# An antibody Fv against a Vulcanimicrobiota acylphosphatase

Target, acylphosphatase from a Vulcanimicrobiota bacterium: MRERRNVRIRGGVQGVFFRATVRRIASRYDVHGFVRNVGTDVVEIEAEGAAEVVNAFIADVLAHPPPGARIDDLRSEAVAVLRETGFCVKADLRMRAGE

Starting Fv, heavy (HC) and light (LC) variable domains: VH: QVQLVQSGAEVKKPGSSVKVSCKASGGISYFRTAGWVRQAPGQGLEWVGSVDTDDGKTNYARKFQGRVTITADKSSNIAYMELTSLRFEDTAVYYCARLLRTLYDFDSDRHAYIMMVWGQGTTVTVSS VL: QSALTQPPSASGSPGQSVTISCTGTYNNDEYGDFVSWYQQHAGKVPKLMIFEASLRPSGVPDRFSGSKSGNTASLTVSGLQAEDEADYYCSSPLDPDDPFVFGGGTKLTVL

The predicted pose of the binder on its target:
């Protein structure tokens, strides 16, 4: 079954090649979506594909952060499938006012 | 690559105290929250408590409140668990663990711990 | 009484599927979202098998799967192998101030 998950990782995760690491890991999986920075301390990943492949990809990211990264908090949720192709680094998302 | 190495086995008398250490190496940035779990012979796993290594906030299981102190030295990447007024039933293997905190959402106080990496265990024996 | 109830034992023959339940005493739709499962072979340290009800860490065989329904989480071991004989523990938060409790454990025997 095709699923898409949004994953947010908070901590010392910016300025440590975290997004590049995520993209490199994604190249080993049949997953589609993106990774980007959010605010000053969050990396957001959306990953889409077969449910078990998406799960394995996310687990691999959590098991192999780049040197110097610190993962403090995790939030994960299922989101709507977009049938996206490819996996890319997206532009940074500023912290949303009033959120 | 993160490894947790605990101090060696301890034999203690009833009424005394024990302090177990847990040193983290490799990928040490993961050690914000350190946790402790014990297992008495032939019994299940039992949560003891945790410490946030950045701010020193602790969370202790109710059973151990008043007898346990969990601390951390951020500069050395060592977490400690001290248990006082030891009883025969405190005989157990004590495990430290690296915890990932998961949240319902980032604005929620509700969270859970995931025991990602475990130390090798420290056997504490309480006997007269 | 434990806030997380597991059957004390389960068994199956090689190649079969076995399901181990973990039932909370709280009637809360969010209960199962935070359930984790740990495997412990005799004399060994526990190992994380499933987290957030259904996510499987890298290196865990895909014959291990997790699910939830209501206040019950389930660990299913399909294609049962002799090496799956171990104790299995679920864990979950109790409330906002207690982020962690273990179930009583289930001894899985492979016949």
């Amino acid at each position: 079954m095709r699923e898409r998950r949004n994953v947010r990782i908070r901590g010392g995760v910016q300025g440590v090649f975290f997004r590049a690491t995520v993209r490199r890991i994604a190249s080993r999986y049949d997953v589609h979506g993106f990774v980007r920075n959010v605010g000053t301390d969050v990396v957001e990943i959306e990953a889409e594909g077969a449910a078990e492949v998406v799960n394995a990809f996310i687990a691999d990211v959590l098991a192999h952060p780049p040197p110097g990264a610190r993962i403090d908090d995790l939030r994960s949720e299922a989101v709507a499938v977009l049938r996206e192709t490819g996996f890319c680094v997206k532009a940074d998302l500023r912290m949303r006012a009033g959120e | 690559q993160v490894q947790l190495v605990q101090s060696g086995a301890e034999v203690k008398k009833p009424g005394s105290s024990v302090k177990v250490s847990c040193k983290a190496s490799g990928g040490i940035s993961y050690f914000r929250t350190a946790g402790w779990v014990r297992q008495a012979p032939g019994q299940g796993l039992e949560w003891v408590g945790s410490v946030d290594t950045d701010d020193g906030k602790t969370n202790y299981a109710r059973k151990f409140q008043g007898r346990v102190t969990i601390t951390a030295d951020k500069s050395s990447n060592i977490a400690y668990m001290e248990l006082t007024s030891l009883r025969f039933e405190d005989t157990a293997v004590y495990y430290c663990a690296r915890l990932l905190r998961t949240l319902y959402d980032f604005d929620s106080d509700r969270h859970a711990y995931i025991m990602m990496v475990w130390g090798q265990g420290t056997t504490v024996t309480v006997s007269s | 009484q434990s806030a997380l109830t597991q059957p004390p034992s389960a068994s199956g023959s090689p190649g079969q599927s076995v399901t181990i339940s973990c039932t909370g005493t709280y009637n809360n739709d969010e209960y199962g979202d935070f359930v984790s499962w740990y495997q412990q072979h005799a004399g060994k340290v526990p190992k994380l098998m499933i987290f957030e009800a259904s996510l499987r860490p890298s290196g865990v065989p895909d014959r291990f799967s997790g699910s939830k329904s209501g206040n019950t989480a389930s660990l299913t071991v399909s294609g049962l192998q002799a090496e799956d004989e171990a104790d299995y523990y679920c864990s979950s938060p109790l409330d906002p101030d207690d982020p962690f409790v273990f179930g009583g454990g289930t001894k899985l025997t492979v016949l």

The site centres on the target strand from R70 to S76, flanked by strand residues R8, R10 and V42 and by a helix spanning E52 to A63. HC CDR-H3 runs along the strand, pairing backbones with target L74, while CDR-H1 and CDR-H2 sit around target A69 to D72. LC CDR-L2 and framework F51 face the helix.

All structures and binding effects here are computed from a model's assessment of the interface, and none is measured. Numbering is sequential within each chain. Each design is built from the incumbent, the best so far, and compared with it.

## 1. HC S29A + R32M + D105W

This design is predicted to destabilize the complex severely, and the model cannot place it reliably. In CDR-H1, HC S29 hydrogen-bonds to the backbone of target A69, and HC R32 forms a salt bridge with target D72, though it lies near the like-charged R70. Alanine and methionine give up those polar groups, while tryptophan adds bulk where HC D105 only grazes target R75. Any of these changes could be responsible.

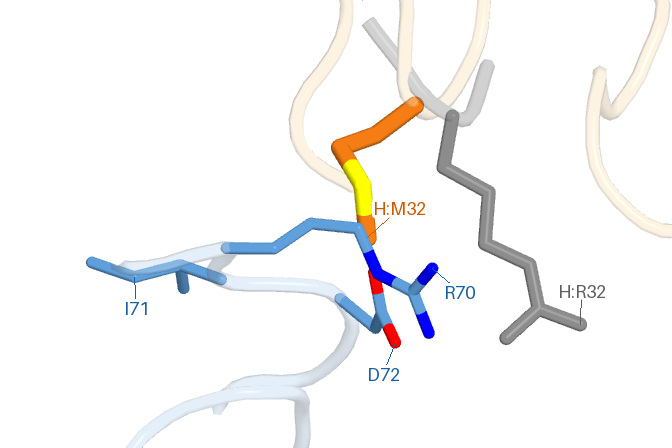
HC R32M near target R70, I71 and D72, with the variant overlaid on the earlier pose (old side chain gray, new one orange, target residues blue). Here and below, any dashes link polar atoms that lie close in one sampled model; the text goes by what most predictions agree on, which may be fewer bonds.

## 2. LC D33N + L55M

The pair comes out ahead in the prediction and becomes the incumbent. LC 33, in CDR-L1, makes no consistent contact as either residue. In CDR-L2, LC L55 rests against target N55, and methionine keeps that contact while also reaching I58. A flexible nonpolar chain plausibly fits the helix better, but the two mutations are not separated.

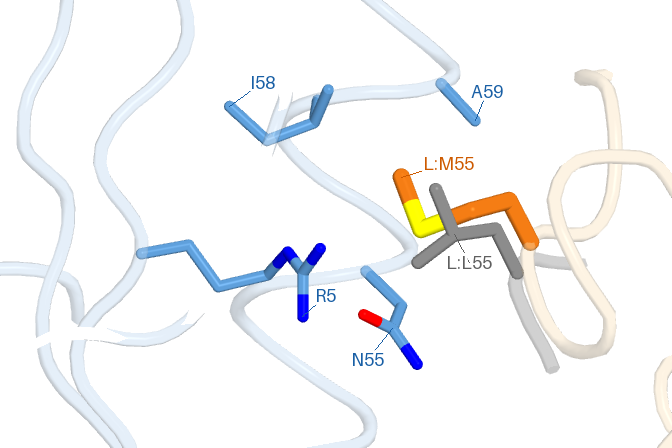
LC L55M beside target R5, N55, I58 and A59.

## 3. HC F106D

The modelled interaction gets weaker. The ring of HC F106, in CDR-H3, covers target R8, R10, V42, D73 and R75, and its backbone hydrogen-bonds to R10. Aspartate trades all this for a salt bridge with target R75. Arginines offer long aliphatic stems and flat faces as well as charge, so broad aromatic coverage appears to be worth more here than an ion pair.

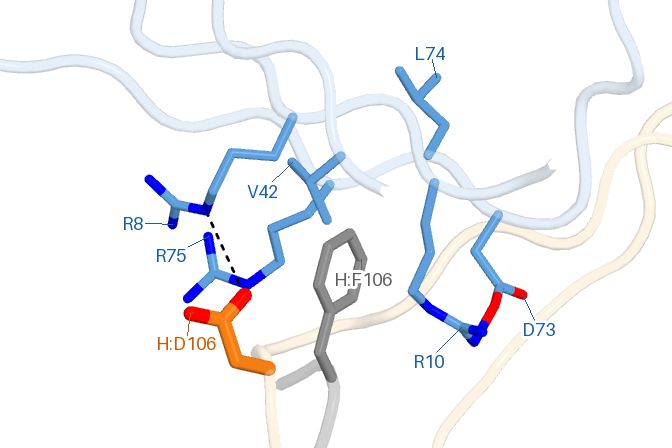
HC F106D among target R8, R10, V42, D73, L74 and R75.

## 4. HC T102K + F106K + LC F51L

This combination underperforms in silico. HC K102 touches target L74 as threonine does, but HC K106 gives up the ring's coverage and only brushes target R75. LC L51 retains little of phenylalanine's contact with target L62.

Elsewhere, HC R98 gains a hydrogen bond to target I71, HC D105 gains one to target R75, and LC E52 forms a salt bridge with target R5, while the bridge from HC D54 to target R70 disappears. The new polar contacts seemingly cannot repay the lost packing.

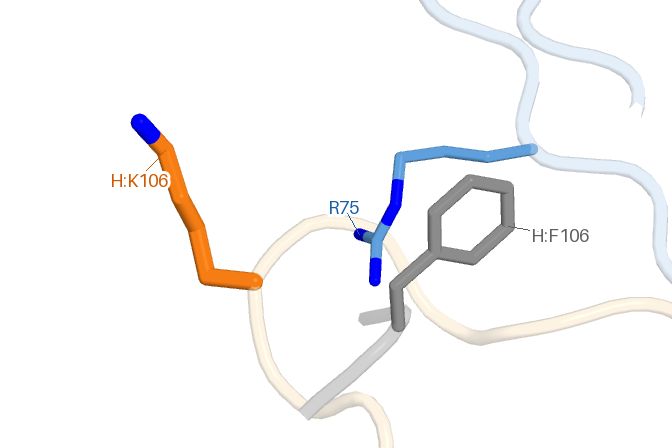
HC F106K near target R75, with the old binder overlaid on the new pose.

## 5. LC E52F

The mutation comes out behind in the prediction. LC E52, in CDR-L2, has only glancing contact with target R5, L74 and S76, whereas phenylalanine sits firmly against L74 and S76. HC Y30 also gains contact with target P65, but HC L100 loses target D73. Extra local packing is not enough, perhaps because the negative charge near target R5 is useful or because the ring disturbs CDR-H3.

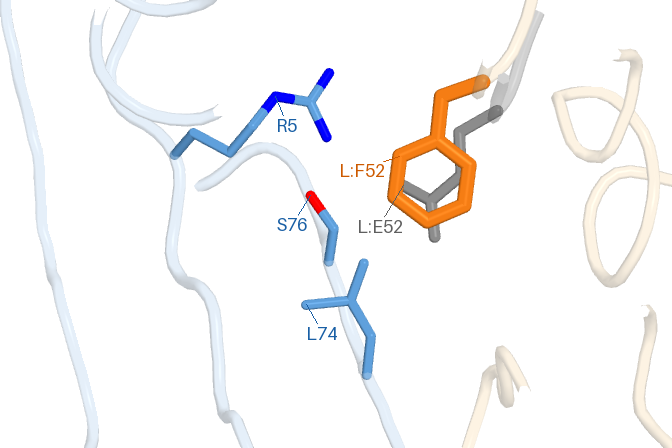
LC E52F beside target R5, L74 and S76.

## 6. LC E52T + M55F

These mutations are predicted to destabilize the complex. LC T52 makes no lasting contact. LC F55 keeps target N55 but exchanges I58 for R5, and HC Y30 again picks up target P65. Losing the acid at LC 52 is a cause that would also fit design 5, although the lost I58 contact may matter too.

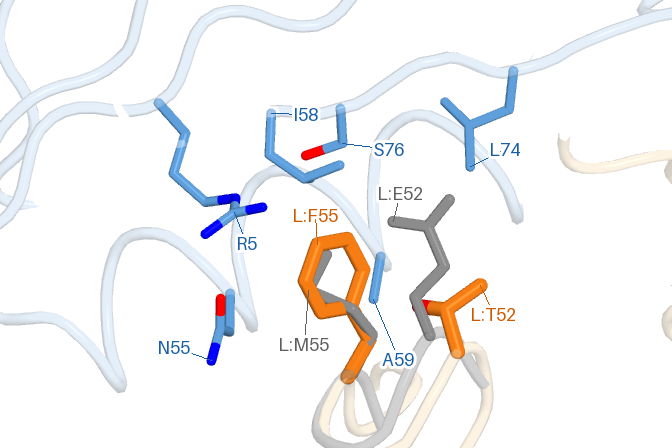
LC M55F and E52T with target R5, N55, I58, A59, L74 and S76.

## 7. HC D54G + L100Y + R101Y

This design falls far behind in the prediction, with no dependable binding mode. In the incumbent, HC D54 of CDR-H2 pairs with target R70, and HC L100 lies against target D73 and L74. HC R101 bridges to target D73, despite the nearby positive R10, and its backbone hydrogen-bonds with target D72 and L74. The mutations remove the charges behind both salt bridges, and adjacent tyrosines may crowd the backbone pairing.

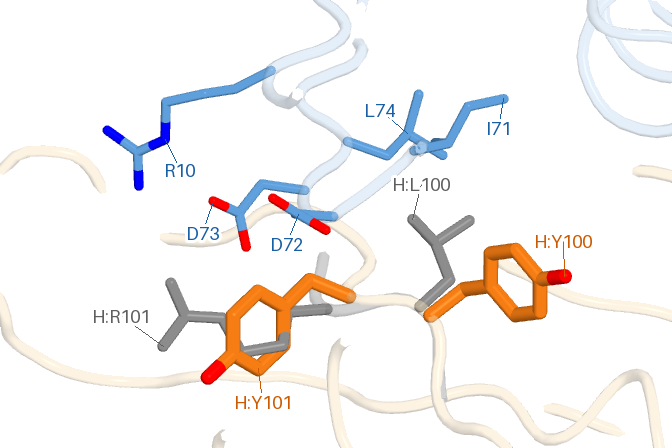
HC L100Y and R101Y near target R10, I71, D72, D73 and L74, with the variant overlaid on the earlier pose.

## 8. HC I28T + L103Y + D105S

The modelled interaction gets much stronger, and this design becomes the incumbent. HC Y103 preserves leucine's contact with target D73 and its backbone hydrogen bond with L74. HC 28, in CDR-H1, shifts its light contact from target A69 and R70 to P67, G68 and A69, while HC S105 still just grazes target R75.

Nearby, HC F106 extends to target L74, and HC R101 is no longer close to target R10. Less repulsion and a better-seated CDR-H3 may contribute, but these modest changes do not fully explain so large a gain or single out one mutation.

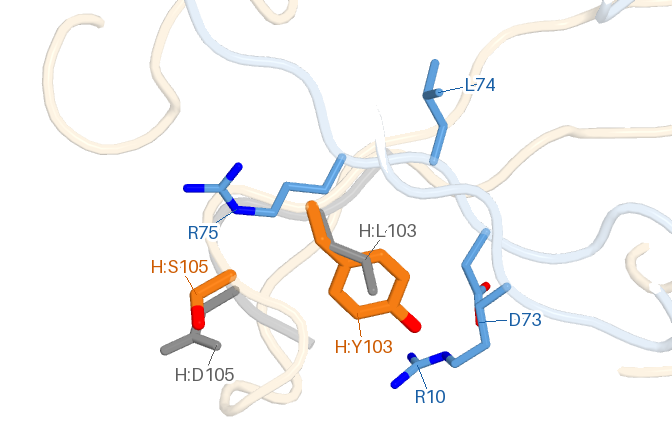
HC L103Y and D105S alongside target R10, D73, L74 and R75.

## 9. HC L100S + T102R + LC S58R

The design underperforms badly in silico, and its placement is uncertain. Serine removes the nonpolar bulk that HC L100 sets against target D73 and L74. Arginines replace HC T102, which skims target L74, and LC S58, which skims target A59, A63 and H64. Lost packing and added positive charge against an arginine-rich target are both plausible causes.

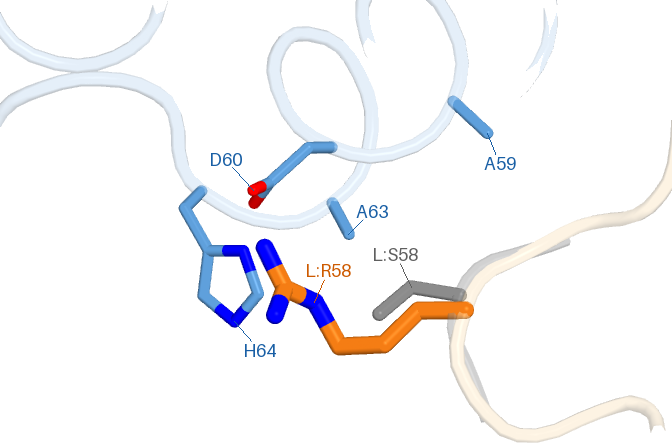
LC S58R near target A59, D60, A63 and H64, with the variant overlaid on the earlier pose.

## 10. HC Y103F + LC F51D

The pair is predicted to destabilize the complex greatly, leaving no trustworthy pose. HC 103, beside target D73, loses only a hydroxyl, whereas LC 51 puts a charge where a ring meets the hydrophobic target L62. Chemistry makes the LC mutation the likelier cause, though neither is tested alone.

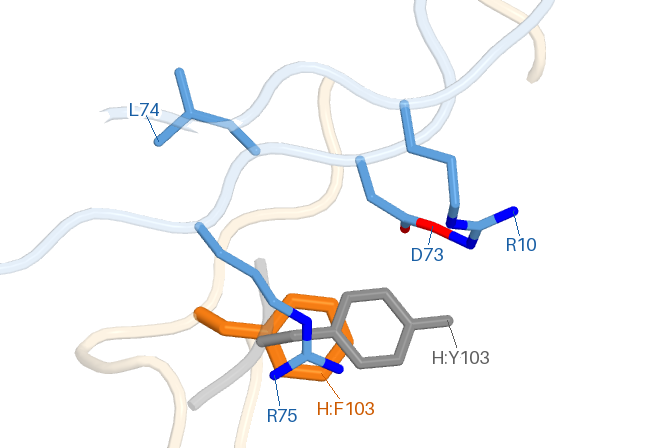
HC Y103F with target R10, D73, L74 and R75.

## 11. HC R32Q + D54S

The modelled interaction gets much weaker. HC Q32 still touches target D72, but loses the salt bridge along with the repulsion from R70. HC 54 has no stable contact in this incumbent or as serine.

The Fv shifts. HC R98 now bridges to target D72 and HC T102 closes on target L74, but HC R101 is back near target R10, and HC F106 loses target R10, V42 and D73. HC R32 may therefore help hold the orientation that seats F106.

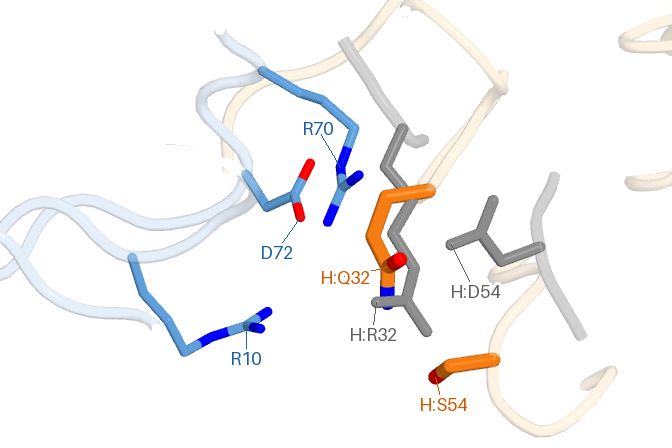
HC R32Q and D54S with target R10, R70 and D72.

## 12. HC Y30E + F106D

This design comes out far behind in the prediction, and the model finds no convincing complex. HC Y30 lies against target R70, and HC F106 covers the patch around target R8, R10 and R75. Acids might seem natural partners for these arginines, but both replace rings. F106D is already unfavorable alone in design 3, and Y30E may compound the loss.

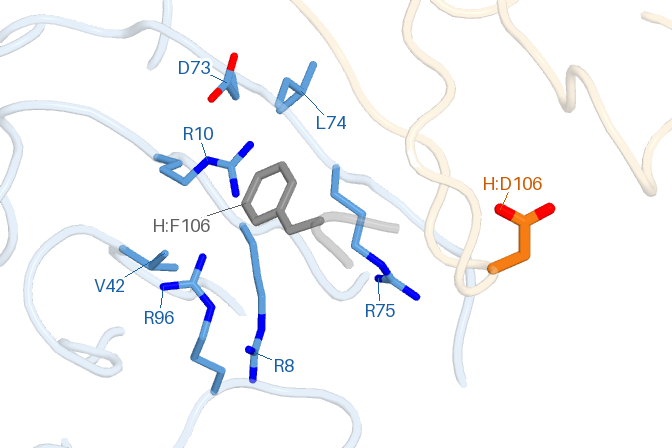
HC F106D near target R8, R10, V42, D73, L74, R75 and R96, with the variant overlaid on the earlier pose.

## 13. HC L100Y + Y104Q

The pair underperforms by a wide margin in silico and cannot be positioned with confidence. HC Y104 hydrogen-bonds to target R75 through its backbone, which glutamine could in principle also do. Tyrosine at HC 100 may be too large for the space beside target D73 and L74, as in design 7, but both cases include other mutations.

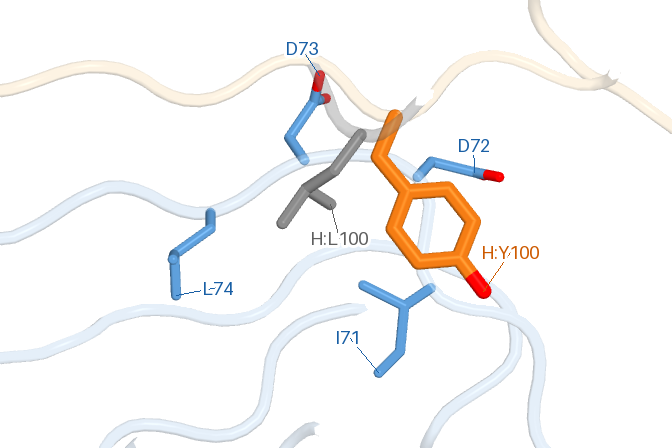
HC L100Y against target I71, D72, D73 and L74.

## 14. HC T102L

This mutation is predicted to stabilize the complex and is carried into the incumbent. Threonine only skims target L74, while leucine makes full contact with it. As the sole change, it earns the credit, probably by burying more nonpolar surface. The lysine and arginine tried here are long too, but both are charged and came with other mutations.

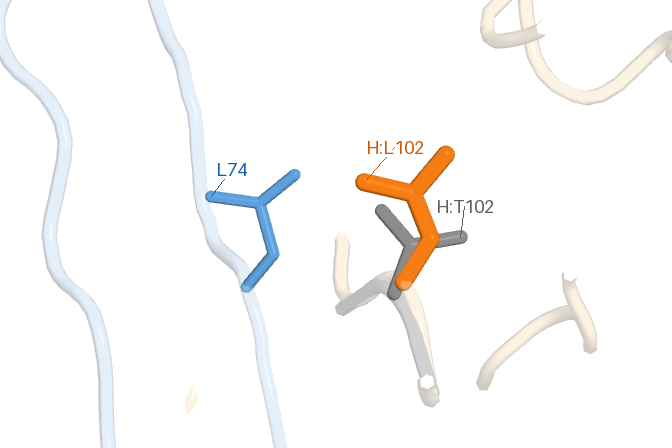
HC T102L beside target L74.

## 15. HC Y103E + LC F51Y

The modelled interaction gets far weaker, and no reliable pose emerges. Glutamate at HC 103 would put a negative charge beside target D73, next to the backbone pairing with L74. Tyrosine at LC 51 adds a hydroxyl near target L62. Repulsion is an appealing explanation, but design 10 also suffers when these same positions change together.

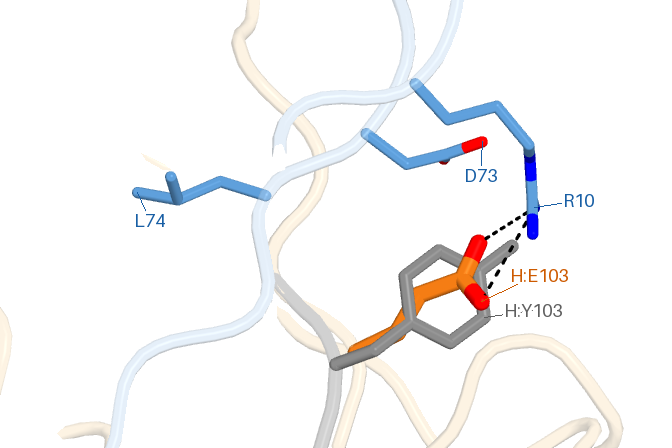
HC Y103E near target R10, D73 and L74.

## The resulting Fv

Design 14 is the best overall and is predicted to bind far better than the start, with a confidently modelled interface. It carries HC I28T + T102L + L103Y + D105S and LC D33N + L55M.

Final sequence: VH: QVQLVQSGAEVKKPGSSVKVSCKASGGTSYFRTAGWVRQAPGQGLEWVGSVDTDDGKTNYARKFQGRVTITADKSSNIAYMELTSLRFEDTAVYYCARLLRLYYSFDSDRHAYIMMVWGQGTTVTVSS VL: QSALTQPPSASGSPGQSVTISCTGTYNNDEYGNFVSWYQQHAGKVPKLMIFEASMRPSGVPDRFSGSKSGNTASLTVSGLQAEDEADYYCSSPLDPDDPFVFGGGTKLTVL

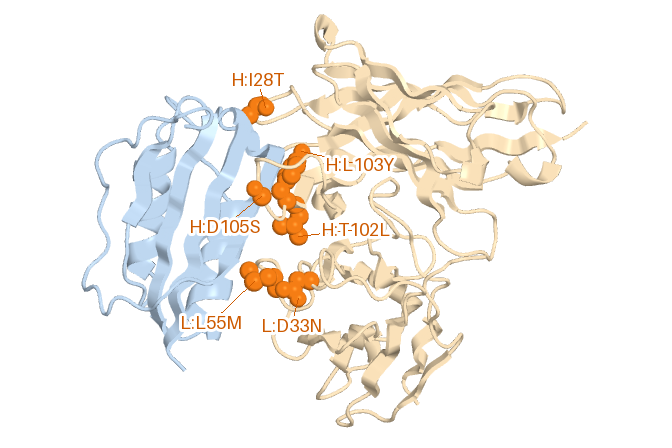
The whole final complex, with the target pale blue, the binder pale orange and side chains that differ from the start as orange spheres.

## What the target wants

The predictions favor a CDR-H3 that pairs with the target strand and shields it with nonpolar side chains. HC R101 and Y103 supply backbone hydrogen bonds to target L74, and R101 also bonds to target D72 and bridges to D73. Leucine suits HC 100, along target I71 to L74, and HC 102, against L74. HC 106 does best as phenylalanine over target R8, R10, V42 and D73 to R75.

Around that core, the favored design sets HC T28, Y30 and R32 against target A69, R70 and D72. LC F51 and M55 cover target L62, N55 and I58. Salt bridges join LC E52 to target R5 and LC R56 to target E52.

The predictions argue most directly against an acid at HC 106 or a ring at LC 52. With less certainty, because the mutations come in groups, they disfavor resizing HC L100, removing the charge of HC R32 or R101, replacing LC F51, and placing an acid beside target D73. Although the site is rich in arginine, the modelled gains accompany uncharged substitutions that preserve the strand pairing and extend the packing.